# Reshaping a minibinder against a streptococcal DUF1722 protein

The target was a DUF1722 domain-containing protein from Streptococcus, possibly a single domain of it. Its binding site was a mostly helical surface that mixed charged, polar and hydrophobic side chains.

Target sequence: MTKEAELLWAKHKYLVLSKSQKIYLDIRQTLKSPNCTVLDVQSLIDQAVLLEESPSQVTNAYMHIWGYFKNKAERQEKEEFLTLLEKYRKTGYQRRKLLAFLKQLLAKYPNSYLQNSSIFEEE

Starting minibinder, 65 residues: QPTAERREDEEGLDRFIPRLNAAVKAGGRTEAEVYRELLREFRAAGVSASALENLEALERIIVRQ

Modelled complex:
């Protein structure tokens, strides 16, 4: 029961965080209950996915993802990430370019947890 | 599957960002002011060096420029 819900959560947690930190925290709390079902978690994920893009929430999610690379990345890769993220946060533009850069990092520095994450399936 | 270090890093962000956003929404201080106050608090609380590095990277996005 909770194993299946935990796997569903692991797949979608960064996508959810990019939409709503409130729903992100609600799901984490829901998963603490021994009575948690996959349907409970799926329902909350569906609610988050419907939300309008928020540059501040996307910034938060991408900072979480950056953490997987920070100890491996070259100095210039860190500078590029922060430059792209700063521009996106200020303007709301070019999220696709920033996501493409994160995909390049994941290809260079593979991580199975991130490779399974639905946030990389966007656009 | 995430390591203990990864979980500590994410916990740091999960504690920091909501407090930053809530304090900015409450008004009376700029985002840069709230960021600096919270970072000082997290350093004093003994948050791991790895988690602090993540929080310090936010300076460029929030304070710089």
């Amino acid at each position: 029961m909770t194993k299946e819900a935990e796997l569903l959560w692991a797949k979608h947690k960064y996508l959810v965080l990019s939409k709503s930190q409130k729903i992100y925290l609600d799901i984490r709390q829901t998963l603490k209950s021994p009575n948690c079902t996959v349907l409970d978690v799926q329902s909350l994920i569906d609610q988050a996915v419907l939300l309008e893009e928020s540059p501040s929430q996307v910034t938060n999610a991408y900072m979480h993802i950056w953490g997987y690379f920070k100890n491996k990345a070259e100095r210039q890769e860190k500078e590029e990430f922060l430059t792209l993220l700063e521009k996106y946060r200020k303007t709301g533009y070019q999220r696709r370019k920033l996501l493409a850069f994160l995909k390049q990092l994941l290809a260079k520095y593979p991580n199975s947890y991130l490779q399974n994450s639905s946030i990389f399936e966007e656009e | 599957q995430p390591t203990a270090e990864r979980r500590e890093d994410e916990e740091g962000l999960d504690r920091f960002i909501p407090r930053l956003n809530a304090a900015v929404k409450a008004g009376g201080r700029t985002e840069a002011e709230v960021y600096r106050e919270l970072l000082r608090e997290f350093r004093a609380a003994g948050v791991s060096a790895s988690a602090l590095e993540n929080l310090e990277a936010l300076e460029r996005i929030i304070v710089r420029q």

All structures and binding effects here were computed rather than measured, and could be mistaken. Each round applied one or more changes to the best binder so far, called the template.

## Round 1: Q65L

The binder bearing Q65L was predicted to stick to the target about as well as the template, which was retained. The binder's terminal glutamine had only grazed target E86 and K90, and leucine found no stable partner, so there was probably little to lose.

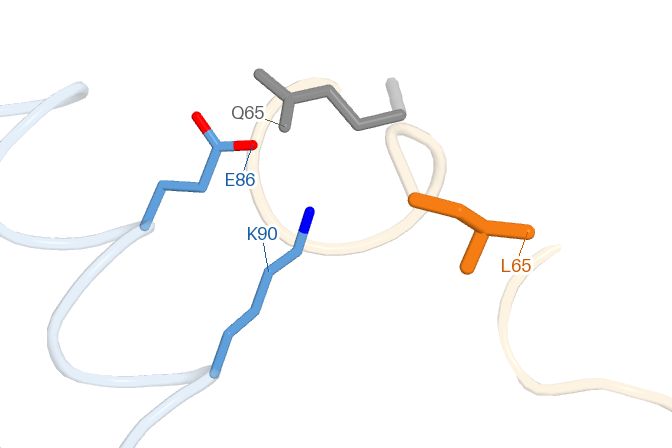
Q65L beside target E86 and K90, with the old side chain gray, the new one orange and target residues blue. Each close-up shows one of several predicted models, with close polar atoms joined by dashes; a bond that most other predictions lack is treated as absent in the text.

## Round 2: D9N + D14Q + I17V

D9N + D14Q + I17V greatly weakened predicted binding and was discarded. On the template's first helix, D9 and D14 formed salt bridges with target K70 and R28, respectively. D14 also hydrogen-bonded to target Y24 and H64, while I17 rested against target N60. The variant could not be placed reliably. Neutralizing the acids was a plausible cause, though the smaller valine may have contributed.

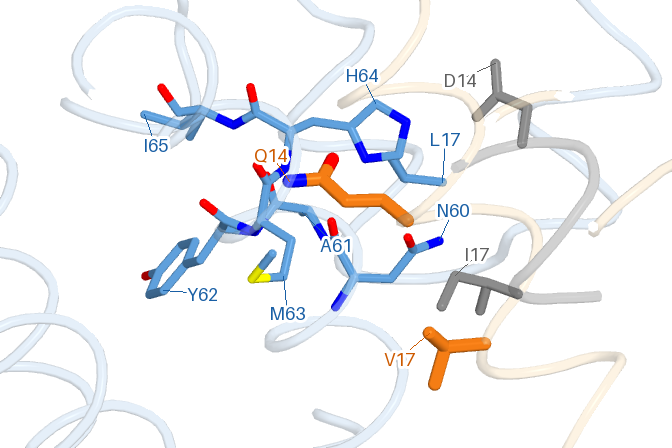
D14Q + I17V laid onto the template's pose, near target N60, M63 and H64.

## Round 3: E10L

E10L gave a much worse binder in the prediction and was dropped. E10, on helix 1, had paired with target K13, hydrogen-bonded to Y14 and lain against Y14 and H64. Leucine offered neither charge nor side-chain hydrogen bonding, which probably explained why no dependable binding arrangement emerged.

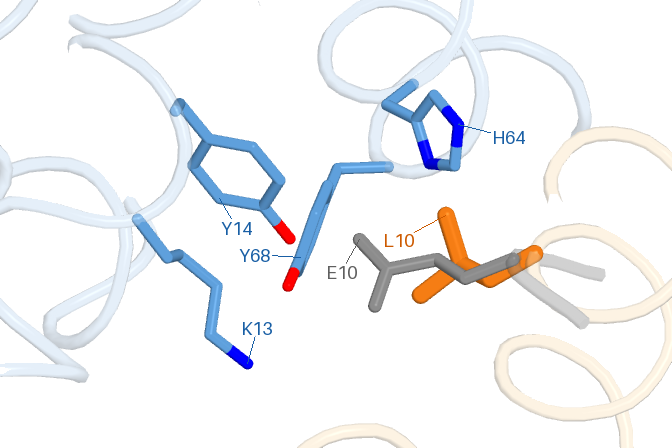
E10L among target K13, Y14, H64 and Y68.

## Round 4: Y35F

Relative to the template, Y35F made the modelled interaction much stronger, and it was carried forward. Neither ring, on helix 2, touched the target consistently. Elsewhere, binder I17 gained contact with target Q21 and binder E53 formed a salt bridge with target K78, while binder R60 lost its hydrogen bond to target T83. Removing the hydroxyl may have adjusted the binder's own packing, but no direct contact explained the gain.

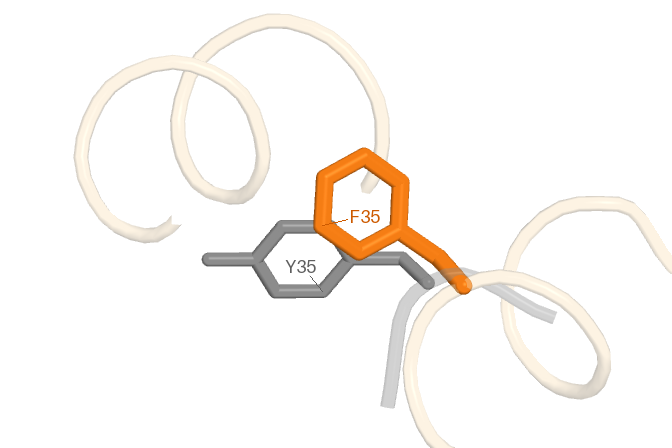
Y35F, with no target residue near enough to be drawn.

## Round 5: D9S + E10K + A57S

Swapped into the template, D9S + E10K + A57S severely impaired predicted binding and was rejected. No reliable complex emerged. The changes removed the acids paired with target K70 and K13, and lysine may have repelled K13. Binder A57, on helix 3, had only brushed target M63 and L82, but its share could not be separated.

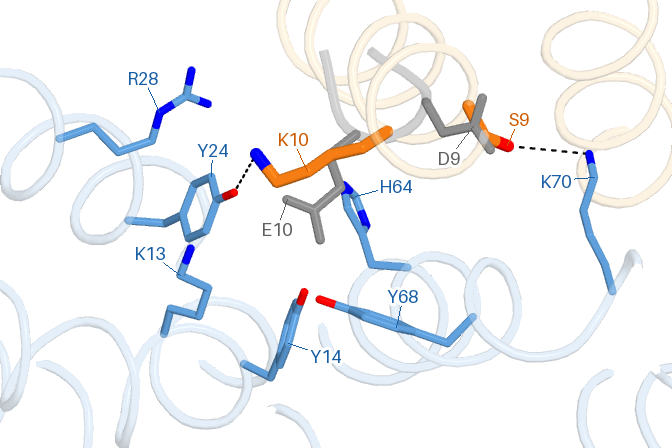
D9S + E10K near target K13, Y14, H64 and K70.

## Round 6: R6Q

For R6Q the computed verdict was better binding, and the variant became the template. On helix 1, arginine had contacted target G67 and Y68 and hydrogen-bonded to the G67 backbone, but it sat near the positive K70. Glutamine kept only the Y68 contact, and binder E10 lost its packing against target Y14. Relief from charge repulsion may have outweighed these losses.

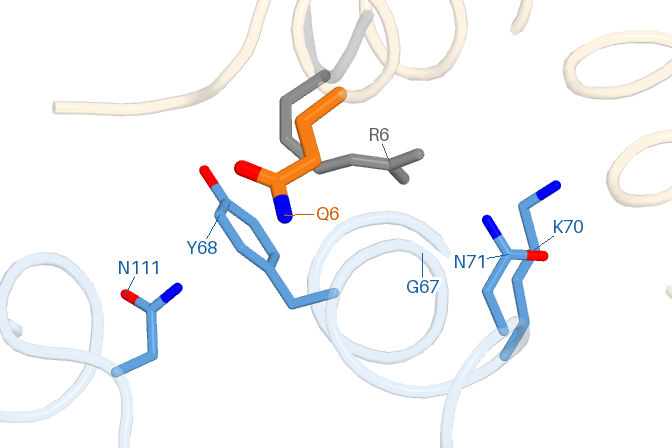
R6Q beside target G67, Y68 and K70.

## Round 7: S50Q

The binder bearing S50Q was expected to hold the target less well than the template, so serine stayed. This helix 3 position kept its backbone hydrogen bond to target K70 but lost the side-chain one, suggesting that glutamine was too long to replace the hydroxyl. Binder E11 also lost a salt bridge with target R28.

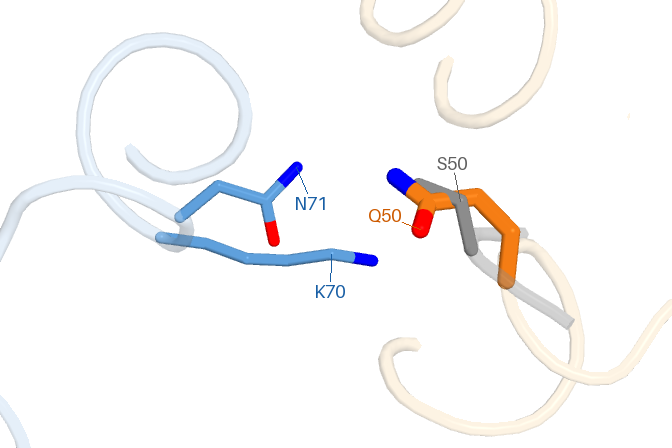
S50Q next to target K70 and N71.

## Round 8: E31R

E31R had no clear effect on predicted binding and was not kept. On helix 2, a salt bridge with target R89 gave way to neighbouring positive charges, while binder R60 gained a bridge to target E86. That gain may have compensated, or the original pair may have been worth little.

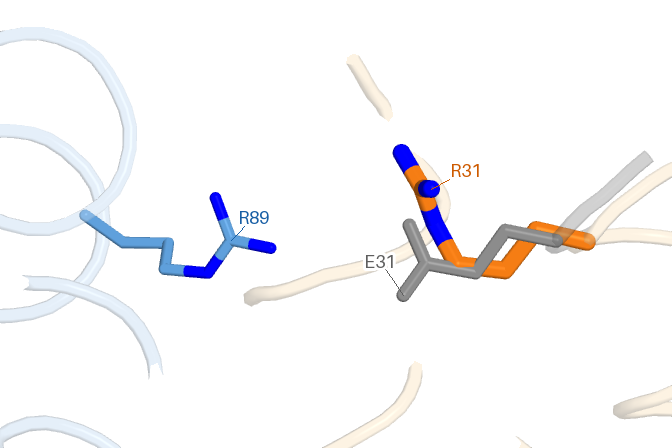
E31R beside target R89.

## Round 9: E53D

E53D brought essentially no change in computed binding, and the template stood. The shorter acid, on helix 3, lost the salt bridge with target K78 and only skimmed K70 and K78. The bridge seemed dispensable, as charge pairs competing with water often are.

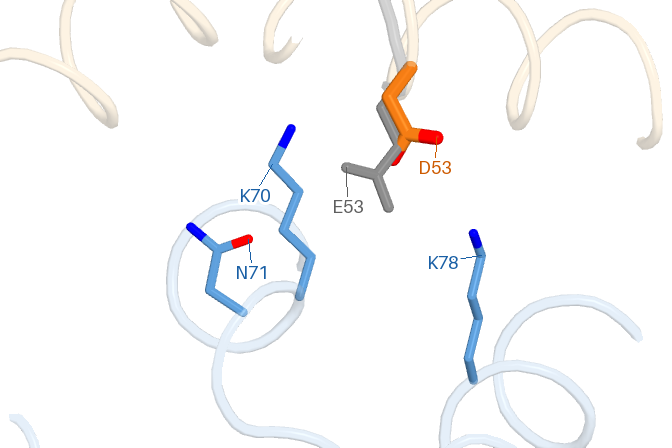
E53D near target K70, N71 and K78.

## Round 10: R64N

Relative to the template, R64N made the predicted interaction neither stronger nor weaker, and it was left out. In the binder's tail, arginine had hardly reached target E86, and asparagine made similarly faint contact with E86 and K90.

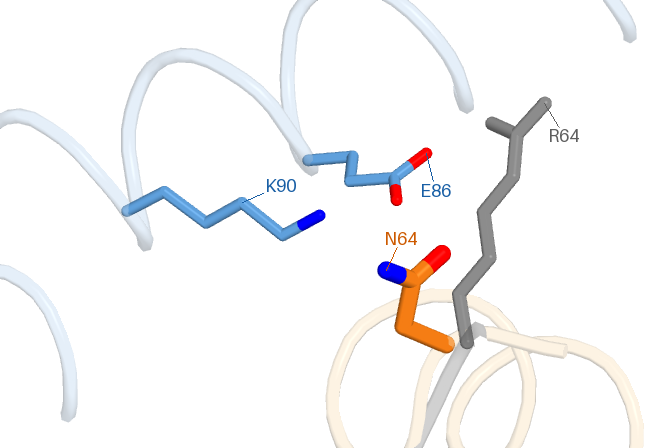
R64N alongside target E86 and K90.

## Round 11: R15A + P18L + K25E

Introduced into the template, R15A + P18L + K25E boosted modelled binding, and all three helix 1 changes were adopted. L18 kept proline's contact with target Q21 and also reached L25. Binder Q6 gained a hydrogen bond to the target H64 backbone, and binder E10 again lay against target Y14. Leucine plausibly added hydrophobic contact and suited the helix better than proline. Positions 15 and 25 made no lasting target contact, but could have helped indirectly.

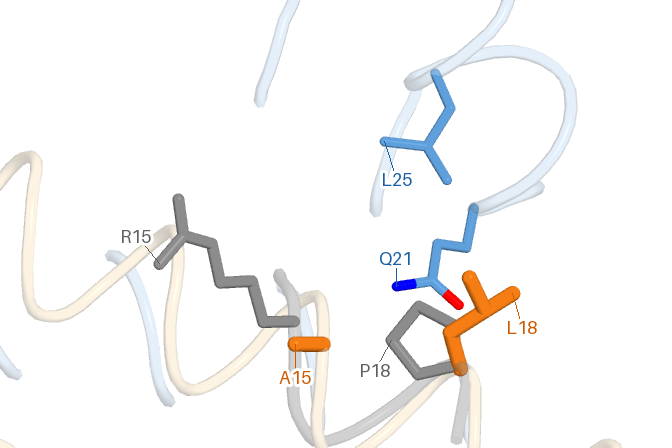
R15A + P18L with target Q21 and L25.

## Round 12: D9V + E10R + D14S

For D9V + E10R + D14S the prediction was far worse binding, and the template remained. The acids paired with target K70, K13 and R28 were all replaced, and the variant had no trustworthy placement. As in rounds 2 and 5, this basic surface appeared to need acidic partners.

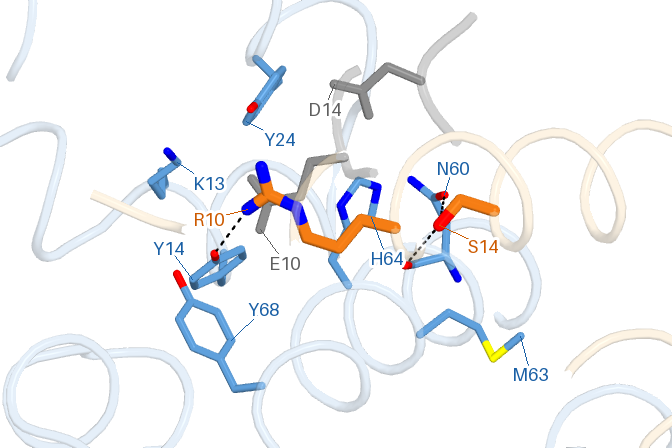
E10R + D14S among target K13, Y14, Y24 and H64.

## Round 13: L58E

The binder bearing L58E was predicted to stick far less well than the template and was set aside. L58, on helix 3, had nestled against target M63, whereas glutamate yielded no convincing complex. Burying a charge against methionine probably cost favorable interactions with water and offered little in return.

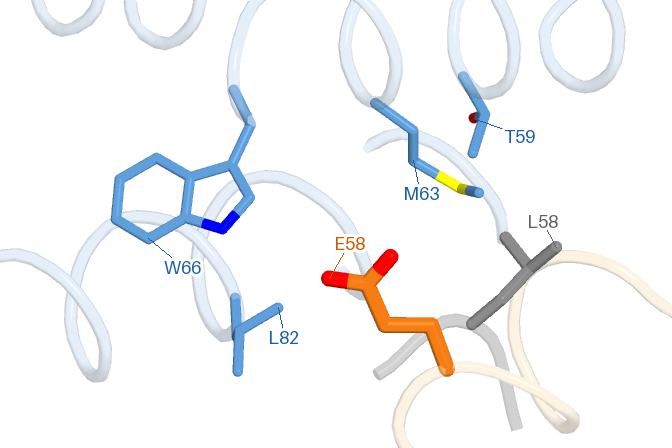
L58E near target T59, M63, W66 and L82.

## Round 14: E31P

E31P left expected binding about the same and was not adopted. Proline gave up the salt bridge with target R89 and made no persistent contact. Together with round 8, this suggested that the bridge contributed little.

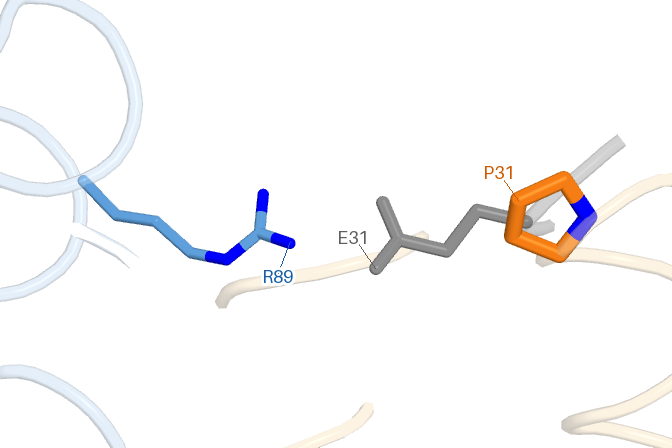
E31P beside target R89.

## Round 15: P2E + E11R + I61V

P2E + E11R + I61V produced a worse binder in the prediction and was discarded. Position 2, in the opening loop, still leaned on target Y113, and position 11, on helix 1, still only grazed target R28, though now with like charge. On helix 3, valine kept isoleucine's contacts with target L85 and R89 but lost E86. Binder E5 and Q6 also lost hydrogen bonds to the target. No single change could be blamed.

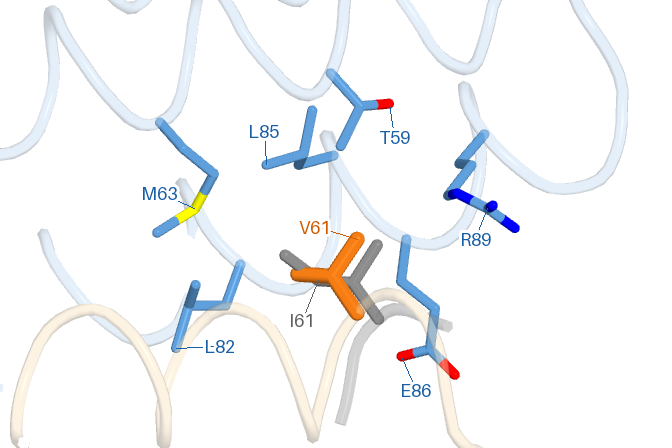
I61V among target L82, L85, E86 and R89.

## Round 16: N54W

Relative to the template, N54W made the computed interaction much weaker, so asparagine stayed. N54, on helix 3, had hydrogen-bonded to target K70. Tryptophan instead bonded to the target M63 backbone and spread across M63, H64, G67 and K70. Meanwhile, binder L13 lost contact with target M63, L18 with Q21, and S50 lost its backbone bond to K70. The bulky ring apparently gained its contacts by displacing useful ones.

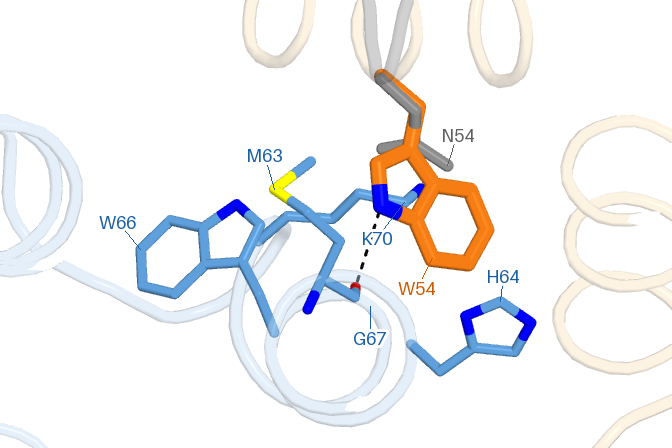
N54W with target M63, H64, G67 and K70.

## Round 17: N54H + L58M + I61L

Placed in the template, N54H + L58M + I61L sharply impaired predicted binding and was rejected. All three helix 3 replacements touched target M63, and histidine kept a hydrogen bond to target K70. Yet binder L13 again lost target M63, and L18 lost Q21. The resemblance to round 16 suggested crowding at position 54, although that change was not isolated.

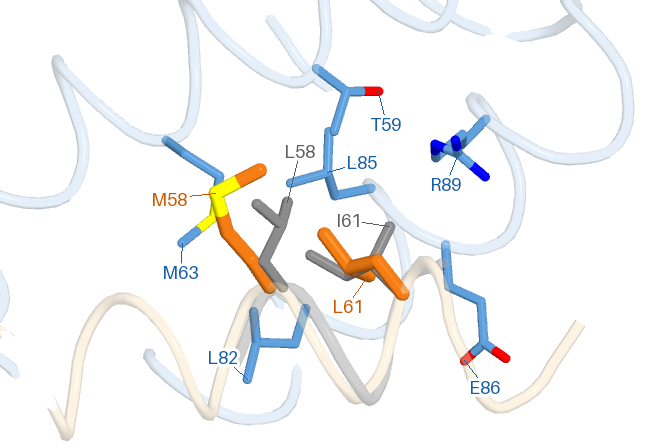
L58M + I61L near target M63, L85, E86 and R89.

## Round 18: Q6E + F35Y + R64K

For Q6E + F35Y + R64K the computed verdict was far worse binding, and the template was kept. Binder E6 still touched target Y68 but lost the G67 contact and the hydrogen bond to the H64 backbone. Binder Y35 and K64 had no stable target partners. Undoing round 4 was a likely contributor, but could not be separated from the other changes.

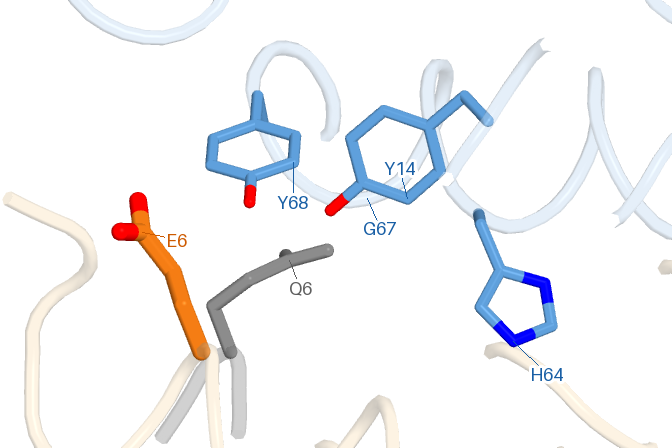
Q6E beside target Y14, H64, G67 and Y68.

## The resulting design

The best design carried R6Q + R15A + P18L + K25E + Y35F. It was predicted to bind far better than the starting minibinder, with a confidently modelled interface.

Final sequence: QPTAEQREDEEGLDAFILRLNAAVEAGGRTEAEVFRELLREFRAAGVSASALENLEALERIIVRQ

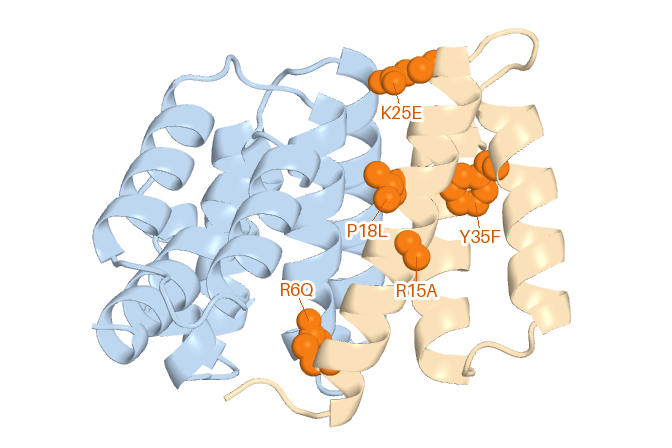
The final complex, with the target pale blue, the binder pale orange and side chains differing from the start as orange spheres.

The predictions favored a binder that met this target with helices 1 and 3. On helix 1, they favored acids at 9, 10 and 14 facing target K70, K13 and R28, although only E10 was tested alone. Neutral glutamine suited position 6. Hydrophobic L13 and L58 covered target M63, I61 met target L85, and L18, introduced alongside other changes, reached target L25. Compact, polar S50 and N54 suited target K70, and away from the interface, phenylalanine was strongly preferred to tyrosine at 35.

Binder positions 31, 53, 64 and 65 tolerated the replacements tried. The changes to avoid, according to the predictions, were stripping the interface acids from helix 1, placing an acid at 58, lengthening the side chain at 50 and putting a bulky ring at 54.